Client: The target is the peptidase M15A C-terminal domain-containing protein from Ignavibacteria.

Target sequence: MRLTANFYLSEFTTSQVAERNGFRNEPNEKQIENLRLLCVNVLQPLREIISVPIIISSGFRSFVVNAAVGGRFNSQHLEGKAVDFTLPGMNLKEVFELIPKHFSFDQLIYEFEKWIHVSWNGEKNRNELLIAKKVYGVTKYERV

Starting minibinder: QTARERLAEAADELADLIRDIRRRRARGERLTRRDRRRAERILEGIDDPEAVESFRRFLRGVER

Here is the predicted structure of the unmutated complex.
Amino acid sequence: MRLTANFYLSEFTTSQVAERNGFRNEPNEKQIENLRLLCVNVLQPLREIISVPIIISSGFRSFVVNAAVGGRFNSQHLEGKAVDFTLPGMNLKEVFELIPKHFSFDQLIYEFEKWIHVSWNGEKNRNELLIAKKVYGVTKYERV
Amino acid sequence: QTARERLAEAADELADLIRDIRRRRARGERLTRRDRRRAERILEGIDDPEAVESFRRFLRGVER
Repeated sequence: MRLTANFYLSEFTTSQVAERNGFRNEPNEKQIENLRLLCVNVLQPLREIISVPIIISSGFRSFVVNAAVGGRFNSQHLEGKAVDFTLPGMNLKEVFELIPKHFSFDQLIYEFEKWIHVSWNGEKNRNELLIAKKVYGVTKYERV
Repeated sequence: QTARERLAEAADELADLIRDIRRRRARGERLTRRDRRRAERILEGIDDPEAVESFRRFLRGVER
């Protein structure tokens, strides 16, 4: 299923954790619509600005997939409202800083200097900008 | 105890159980009756039929 010009549903539902453990990772219609809104409002326009592929490392997570990866019980990935992505060949931090200049979002998080987490919640968007770090093995979130 | 707190506990317990089962399987060990009772208690706290079925499929695969 094609969500936007450069994004297919399968990019958001493919999960090594799901495959390794035999877990289903299939979104319902509402969760698919949430992914489409995230694509329309953030990912597709971002893709057009940066002109390089956006690599989805985690999109939709079923409850058991989310548990298996240590996600929070209220993760926005459970609703199809969040994605984690990387950008091969680009400075990830610079794109993290670029996004707020062009887009609204619910959360935008630069996680462990390894990926970007972005979420979309429509009228309930918080435009929350965070950096996640490990400090003595504990995750800390800093507002930017 | 609220519904949100129950769901948080179920998610944490499920994560722990999945980790424990994978460690046991890596050692060639089978699921115990205690593991099965623990799984059933956790599944009772999950209001998601598809999640429950997915985890039960995982358990059946581990037993084979």

Consultant: Every structure and binding effect here is computed, and none of these binders has been made or tested.

Client: The first candidate changes the binder's third helix with Ser54Gln. What happens?

Consultant: Computed binding stays about level. Glutamine keeps serine's hydrogen bond to the backbone of target Arg24 and adds packing against Phe23, Arg24 and Val64. Meanwhile, binder Leu14 loses target Val64, which may offset the gain. The starting design remains the parent.

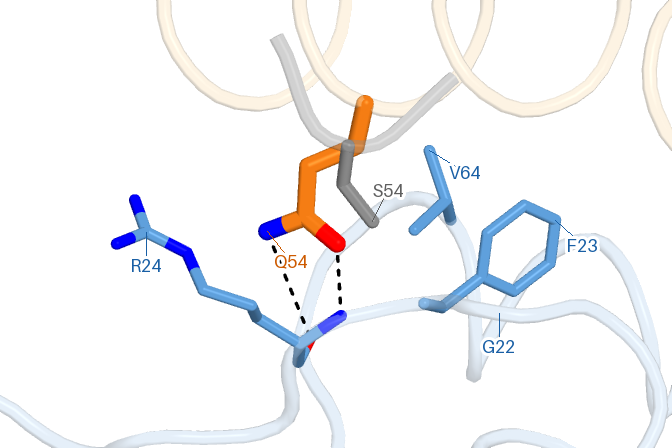
Ser54Gln near target Phe23, Arg24 and Val64, with the old side chain gray, the new one orange and target residues blue. The close-ups each come from a single predicted structure, whose polar contacts are dashed; the text counts only contacts that most of the models share.

Client: What about Ala51Tyr, in the same helix?

Consultant: It scores below the parent. Alanine rests against target Phe63, whereas the tyrosine candidate has no reliable predicted pose. There may be too little room for a large ring.

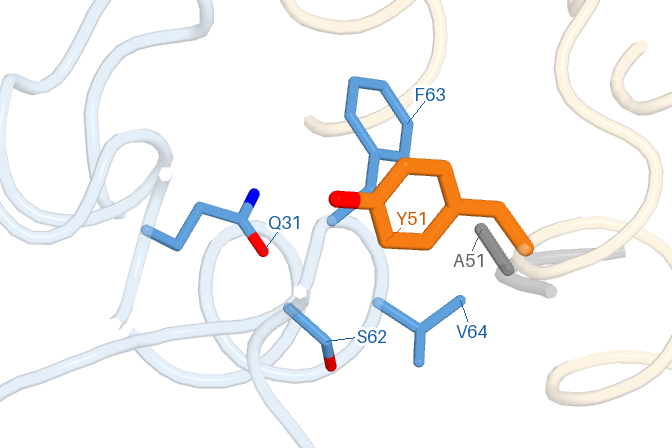
Ala51Tyr overlaid on the parent's pose, near target Phe63 and Val64.

Client: And Ile18Val, in the first helix?

Consultant: The predicted effect is negative. Isoleucine lies against target Phe23 and Ala68, and with valine the binder's placement becomes uncertain. Valine is one carbon smaller and may not fill that hydrophobic space.

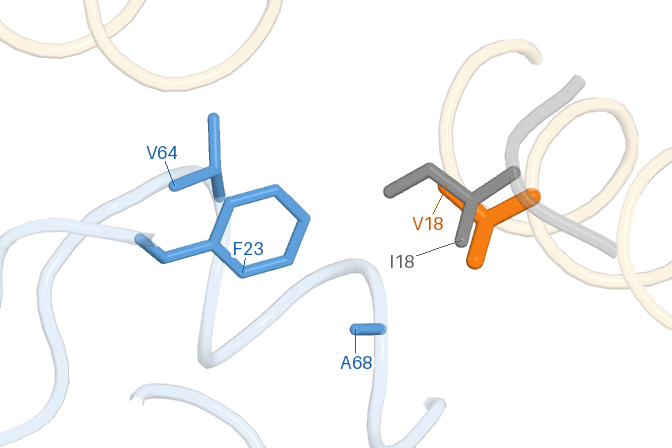
Ile18Val near target Phe23, Val64 and Ala68.

Client: How does Ser54Asp fare?

Consultant: It scores about the same as the parent. Aspartate trades the backbone hydrogen bond for packing against target Arg24, with no salt bridge despite their opposite charges. Binder Leu14 again loses target Val64.

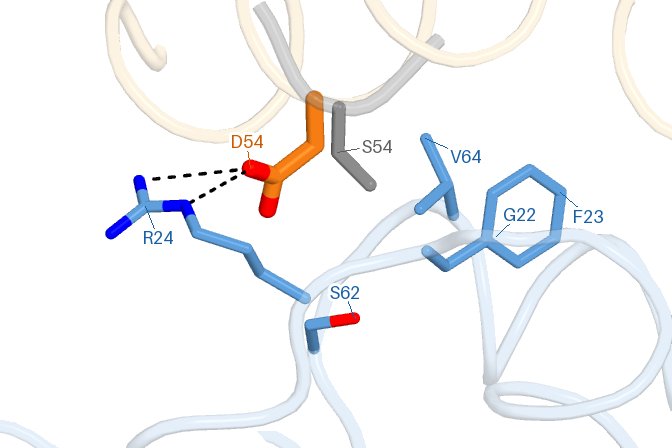
Ser54Asp near target Phe23, Arg24 and Val64.

Client: Suppose the first helix gets Leu14Tyr.

Consultant: Computed binding goes down. Leucine nestles among target Phe63, Val64 and Ala67, and no convincing pose emerges with tyrosine. Its longer ring and polar hydroxyl probably fit that nonpolar patch poorly.

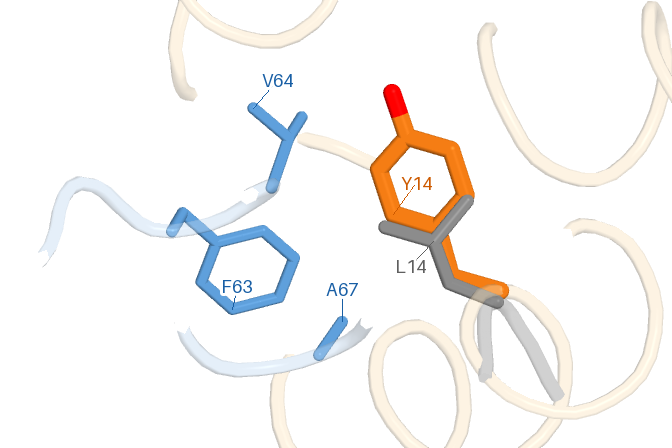
Leu14Tyr near target Phe63, Val64 and Ala67.

Client: What if Ala11Phe, in the first helix, comes with Phe58Asp, in the third?

Consultant: The pair is computed to be neutral, although the binder shifts. Phe11 touches target Phe63 and Phe73, as alanine does. Position 58 leaves target Asn21 and Phe23 to touch Val64 and hydrogen-bond to the Phe63 backbone. Binder Ile18, Arg22 and Arg25 gain contacts while Leu7 and Leu14 lose some, so neither change can be judged separately.

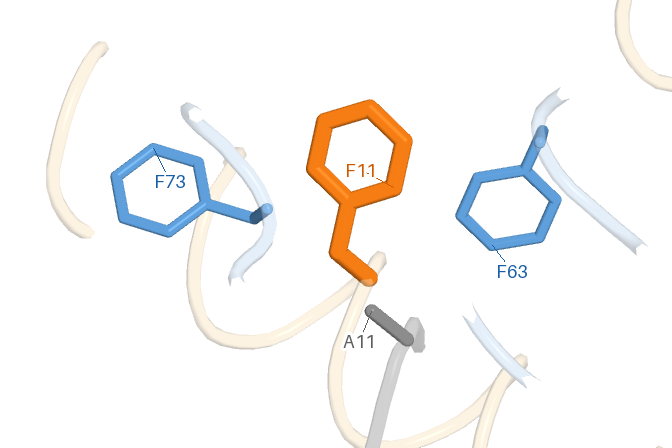
Ala11Phe near target Phe63 and Phe73.

Client: And Ala11His alone?

Consultant: Computed binding goes up, and this becomes the parent. Histidine keeps alanine's contacts with target Phe63 and Phe73, reaches Ala67, and hydrogen-bonds to Asn66 and the Ala67 backbone. A ring that both packs and forms hydrogen bonds seems well matched to a site with aromatic and polar groups side by side.

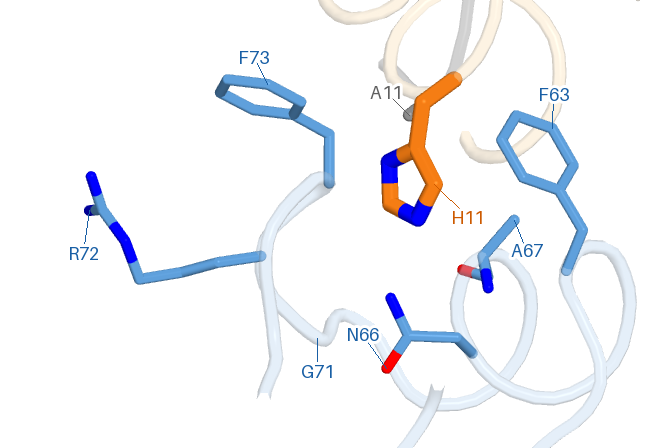
Ala11His near target Phe63, Asn66, Ala67 and Phe73.

Client: What does Gly61Arg do, near the end of the third helix?

Consultant: It is superior by the score and is carried forward with His11. Glycine has no lasting contact with the target, while arginine extends to Asn21 and Gly22. That reach may explain the gain, though replacing glycine could also steady the helix.

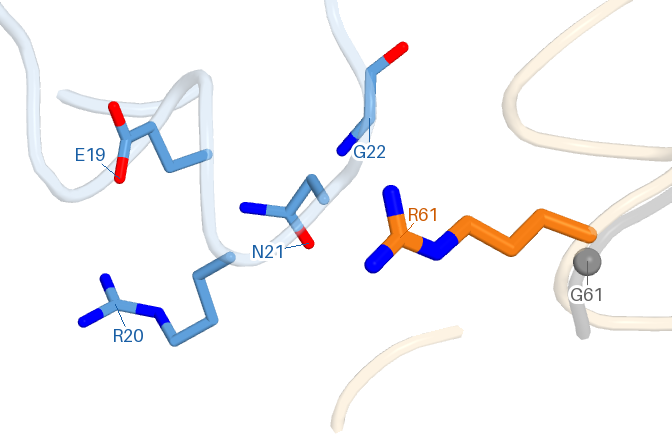
Gly61Arg near target Asn21 and Gly22.

Client: How does Ser54Gln behave on this parent?

Consultant: Here it is computed to be unfavorable. The hydrogen bond to the backbone of target Arg24 persists, glutamine adds packing against Arg24 and Val64, and binder Arg22 meets target Arg20. These contacts offer no clear explanation for the drop.

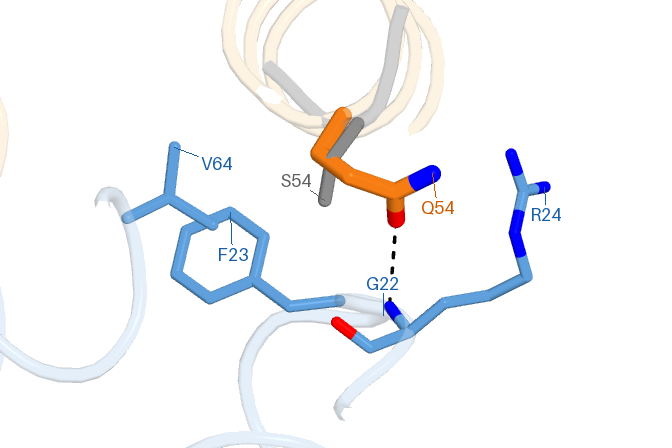
Ser54Gln near target Phe23, Arg24 and Val64.

Client: What about His11Thr with Ala51Asp?

Consultant: The candidate scores below the parent. Threonine still touches target Ala67 and Phe73 but gives up Phe63 and histidine's hydrogen bonds. Asp51 stays against target Phe63 and bonds to its backbone, while binder Ala15 loses target Ala67. Losing histidine is a plausible cause, but so is placing a charge against an aromatic ring.

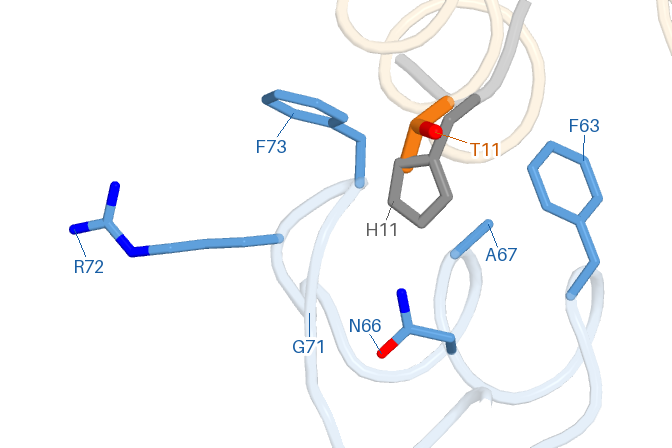
His11Thr near target Phe63, Asn66, Ala67 and Phe73.

Client: And Arg61His?

Consultant: Computed binding goes down. Arginine's contacts with target Asn21 and Gly22 disappear, and histidine finds no stable replacement. Like glycine, it appears too short to reach them.

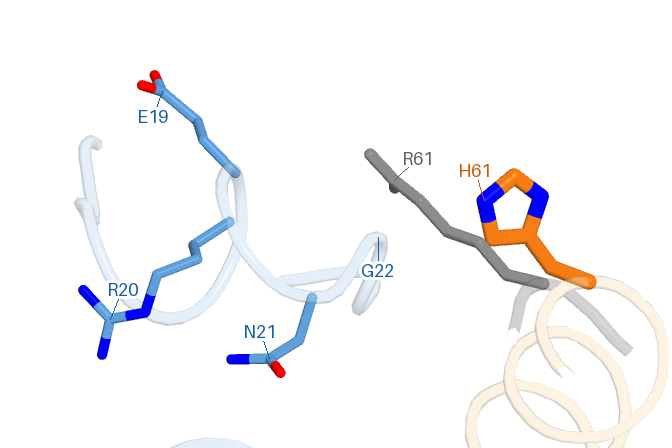
Arg61His near target Asn21 and Gly22.

Client: Take Arg4Ile and Ala15Phe together, both in the first helix.

Consultant: Their predicted effect is negative. Isoleucine touches target Phe73 just as arginine does, and phenylalanine extends alanine's contact with target Ala67 to Ala68 and Gly70. The ring may crowd that surface, but either change could be responsible.

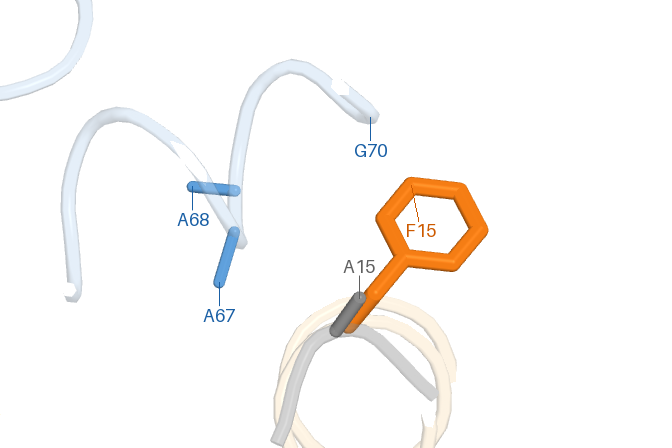
Ala15Phe near target Ala67, Ala68 and Gly70.

Client: How about Leu14Pro?

Consultant: It scores far below the parent. Leucine's fit against target Phe63, Val64 and Ala67 gives way to an unresolved pose. Proline lacks a backbone hydrogen-bond donor, so it probably distorts the helix as well as removing hydrophobic bulk.

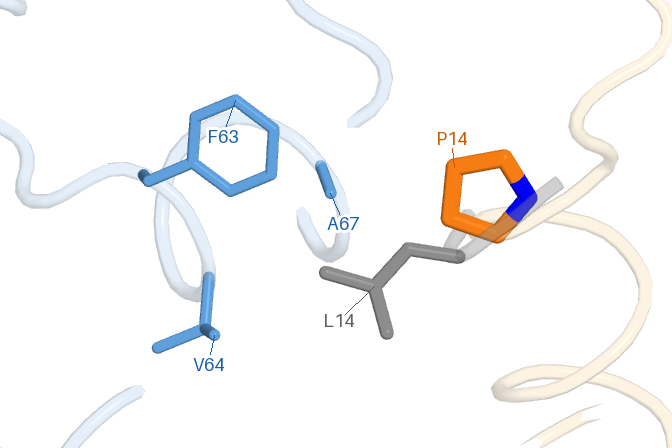
Leu14Pro overlaid on the parent's pose, near target Phe63, Val64 and Ala67.

Client: What comes of Leu7Val with Arg22Ala, also in the first helix?

Consultant: Computed binding hardly moves. Valine only grazes target Phe63 and Phe73, where leucine sits snugly, and Ala22 removes a positive charge near target Arg20. Lost packing and relieved repulsion might cancel, or both might matter little.

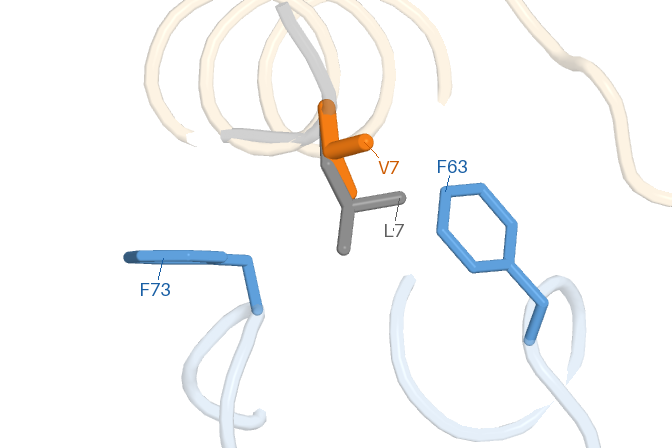
Leu7Val near target Phe63 and Phe73.

Client: And reversing a charge in the third helix, with Glu50Arg?

Consultant: That is inferior by the score. In this parent, glutamate forms a salt bridge with target Arg24. Arginine pairs with target Glu26 instead but brings a like charge close to Arg24, apparently a poor exchange.

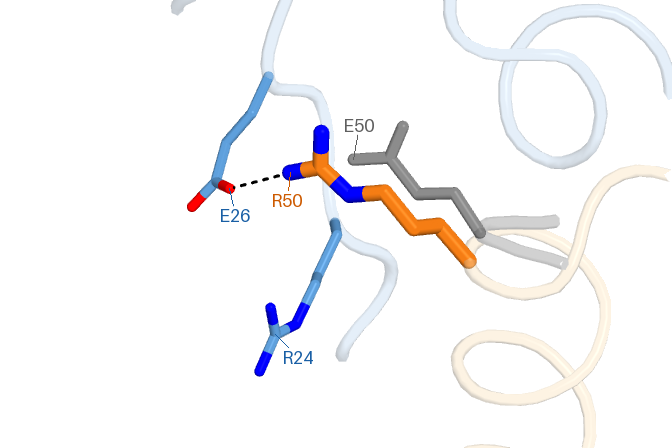
Glu50Arg near target Arg24 and Glu26.

Client: What happens when Ala15Gly accompanies Ser54Gln?

Consultant: The pair is computed to be favorable, and both changes enter the parent. Alanine's packing against target Ala67 becomes a light touch on Ala67 and Ala68, while Gln54 keeps the Arg24 backbone bond and rests against Arg24 and Val64. Binder His11 gains packing with target Asn66, and binder Arg22 with target Arg20, though Leu14 loses target Val64.

Ser54Gln alone lowers computed binding on the same parent, so glycine makes the difference in this pairing, perhaps by letting the helix settle closer. Its effect without glutamine is unknown.

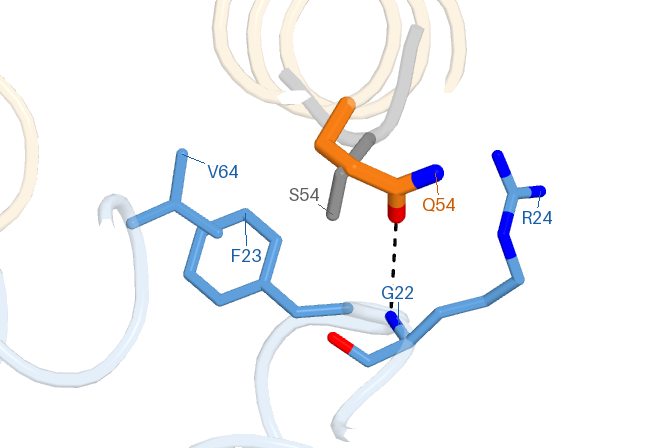
Ser54Gln near target Phe23, Arg24 and Val64.

Client: What about Asp48Asn, in the loop before the third helix?

Consultant: The predicted effect is negligible. Both residues merely brush target Phe63, so the charge seems unimportant here. Binder Leu7 picks up contact with target Phe73, but the parent stays as it is.

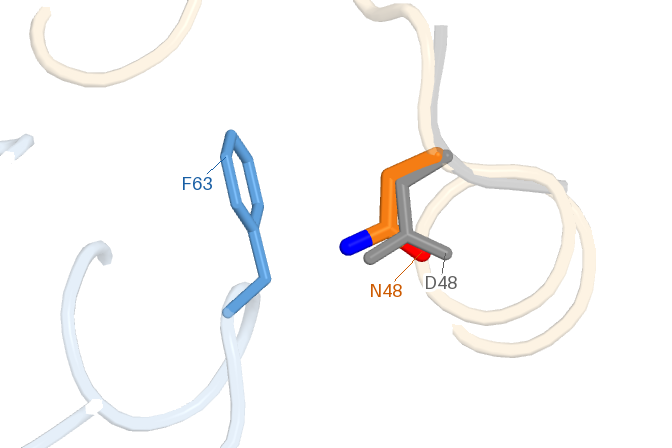
Asp48Asn near target Phe63.

Client: And Asp35Met, in the second helix?

Consultant: It scores level with the parent. Neither side chain stays in touch with the target, so swapping charge for hydrophobicity probably has little to act on.

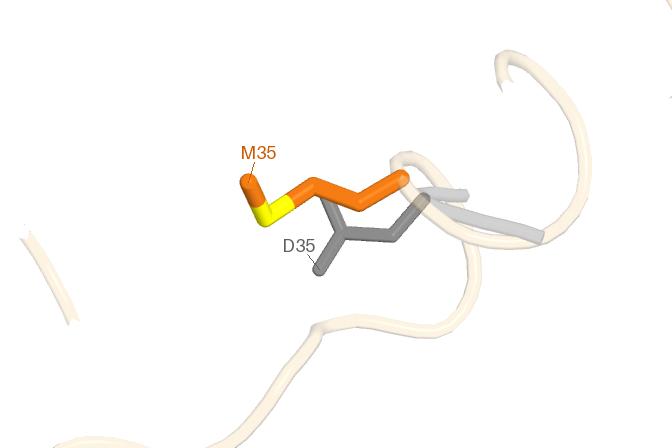
Asp35Met, with no target residue close enough to be drawn.

Client: How do Arg19Phe, in the first helix, and Arg57Glu, in the third, fare together?

Consultant: Computed binding is essentially unchanged. Phenylalanine gives up arginine's hydrogen bonds to the backbone of target Ala67 and Ala68. Glu57 turns a glancing contact with target Arg24 into a salt bridge, and binder Arg61 bonds to the backbone of target Gly22. The gains may balance the loss, and neither change is kept.

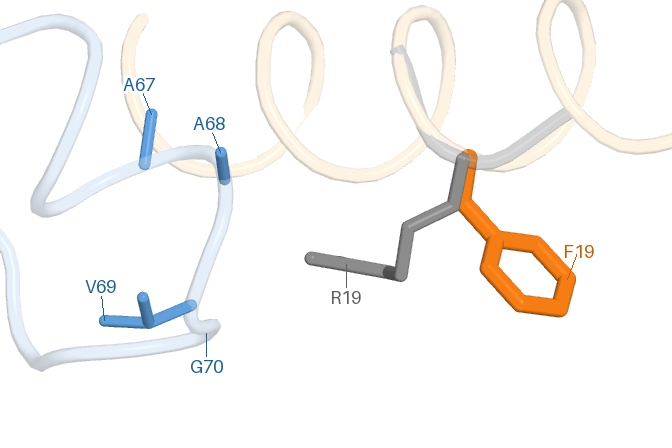
Arg19Phe near target Ala67 and Ala68.

Client: Which design is best overall?

Consultant: The one carrying Ala11His, Ala15Gly, Ser54Gln and Gly61Arg. Its predicted binding is far above that of the starting design, and its interface is modelled with confidence.

Final sequence: QTARERLAEAHDELGDLIRDIRRRRARGERLTRRDRRRAERILEGIDDPEAVEQFRRFLRRVER

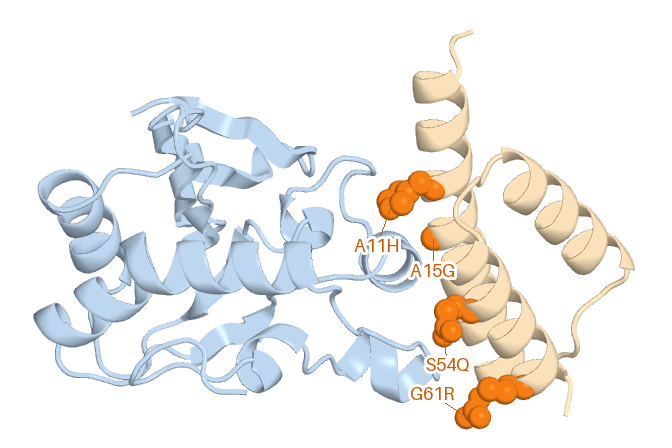
The final complex, with the target pale blue, the binder pale orange and side chains that differ from the start as orange spheres.

Client: So what does this target want from a binder?

Consultant: The predictions favor hydrophobic packing bordered by hydrogen bonds. Binder Leu7, Leu14, Ile46 and Ala51 surround target Phe63, while Arg4 and Ala8 cover target Phe73. Ile18 lies against target Phe23 and Ala68, and Phe58 against target Asn21 and Phe23. Position 11 does best with histidine, which joins both target rings and bonds to Asn66 and Ala67. Around the edge, binder Arg19, Arg22 and Gln54 bond to the target's backbone.

They also favor glycine at 15 when paired with glutamine at 54, glutamate over arginine at 50, and arginine at 61, although its contacts are not evident in the final model. They argue against tyrosine at 14 or 51, shortening Ile18 to valine and, most strongly, proline at 14.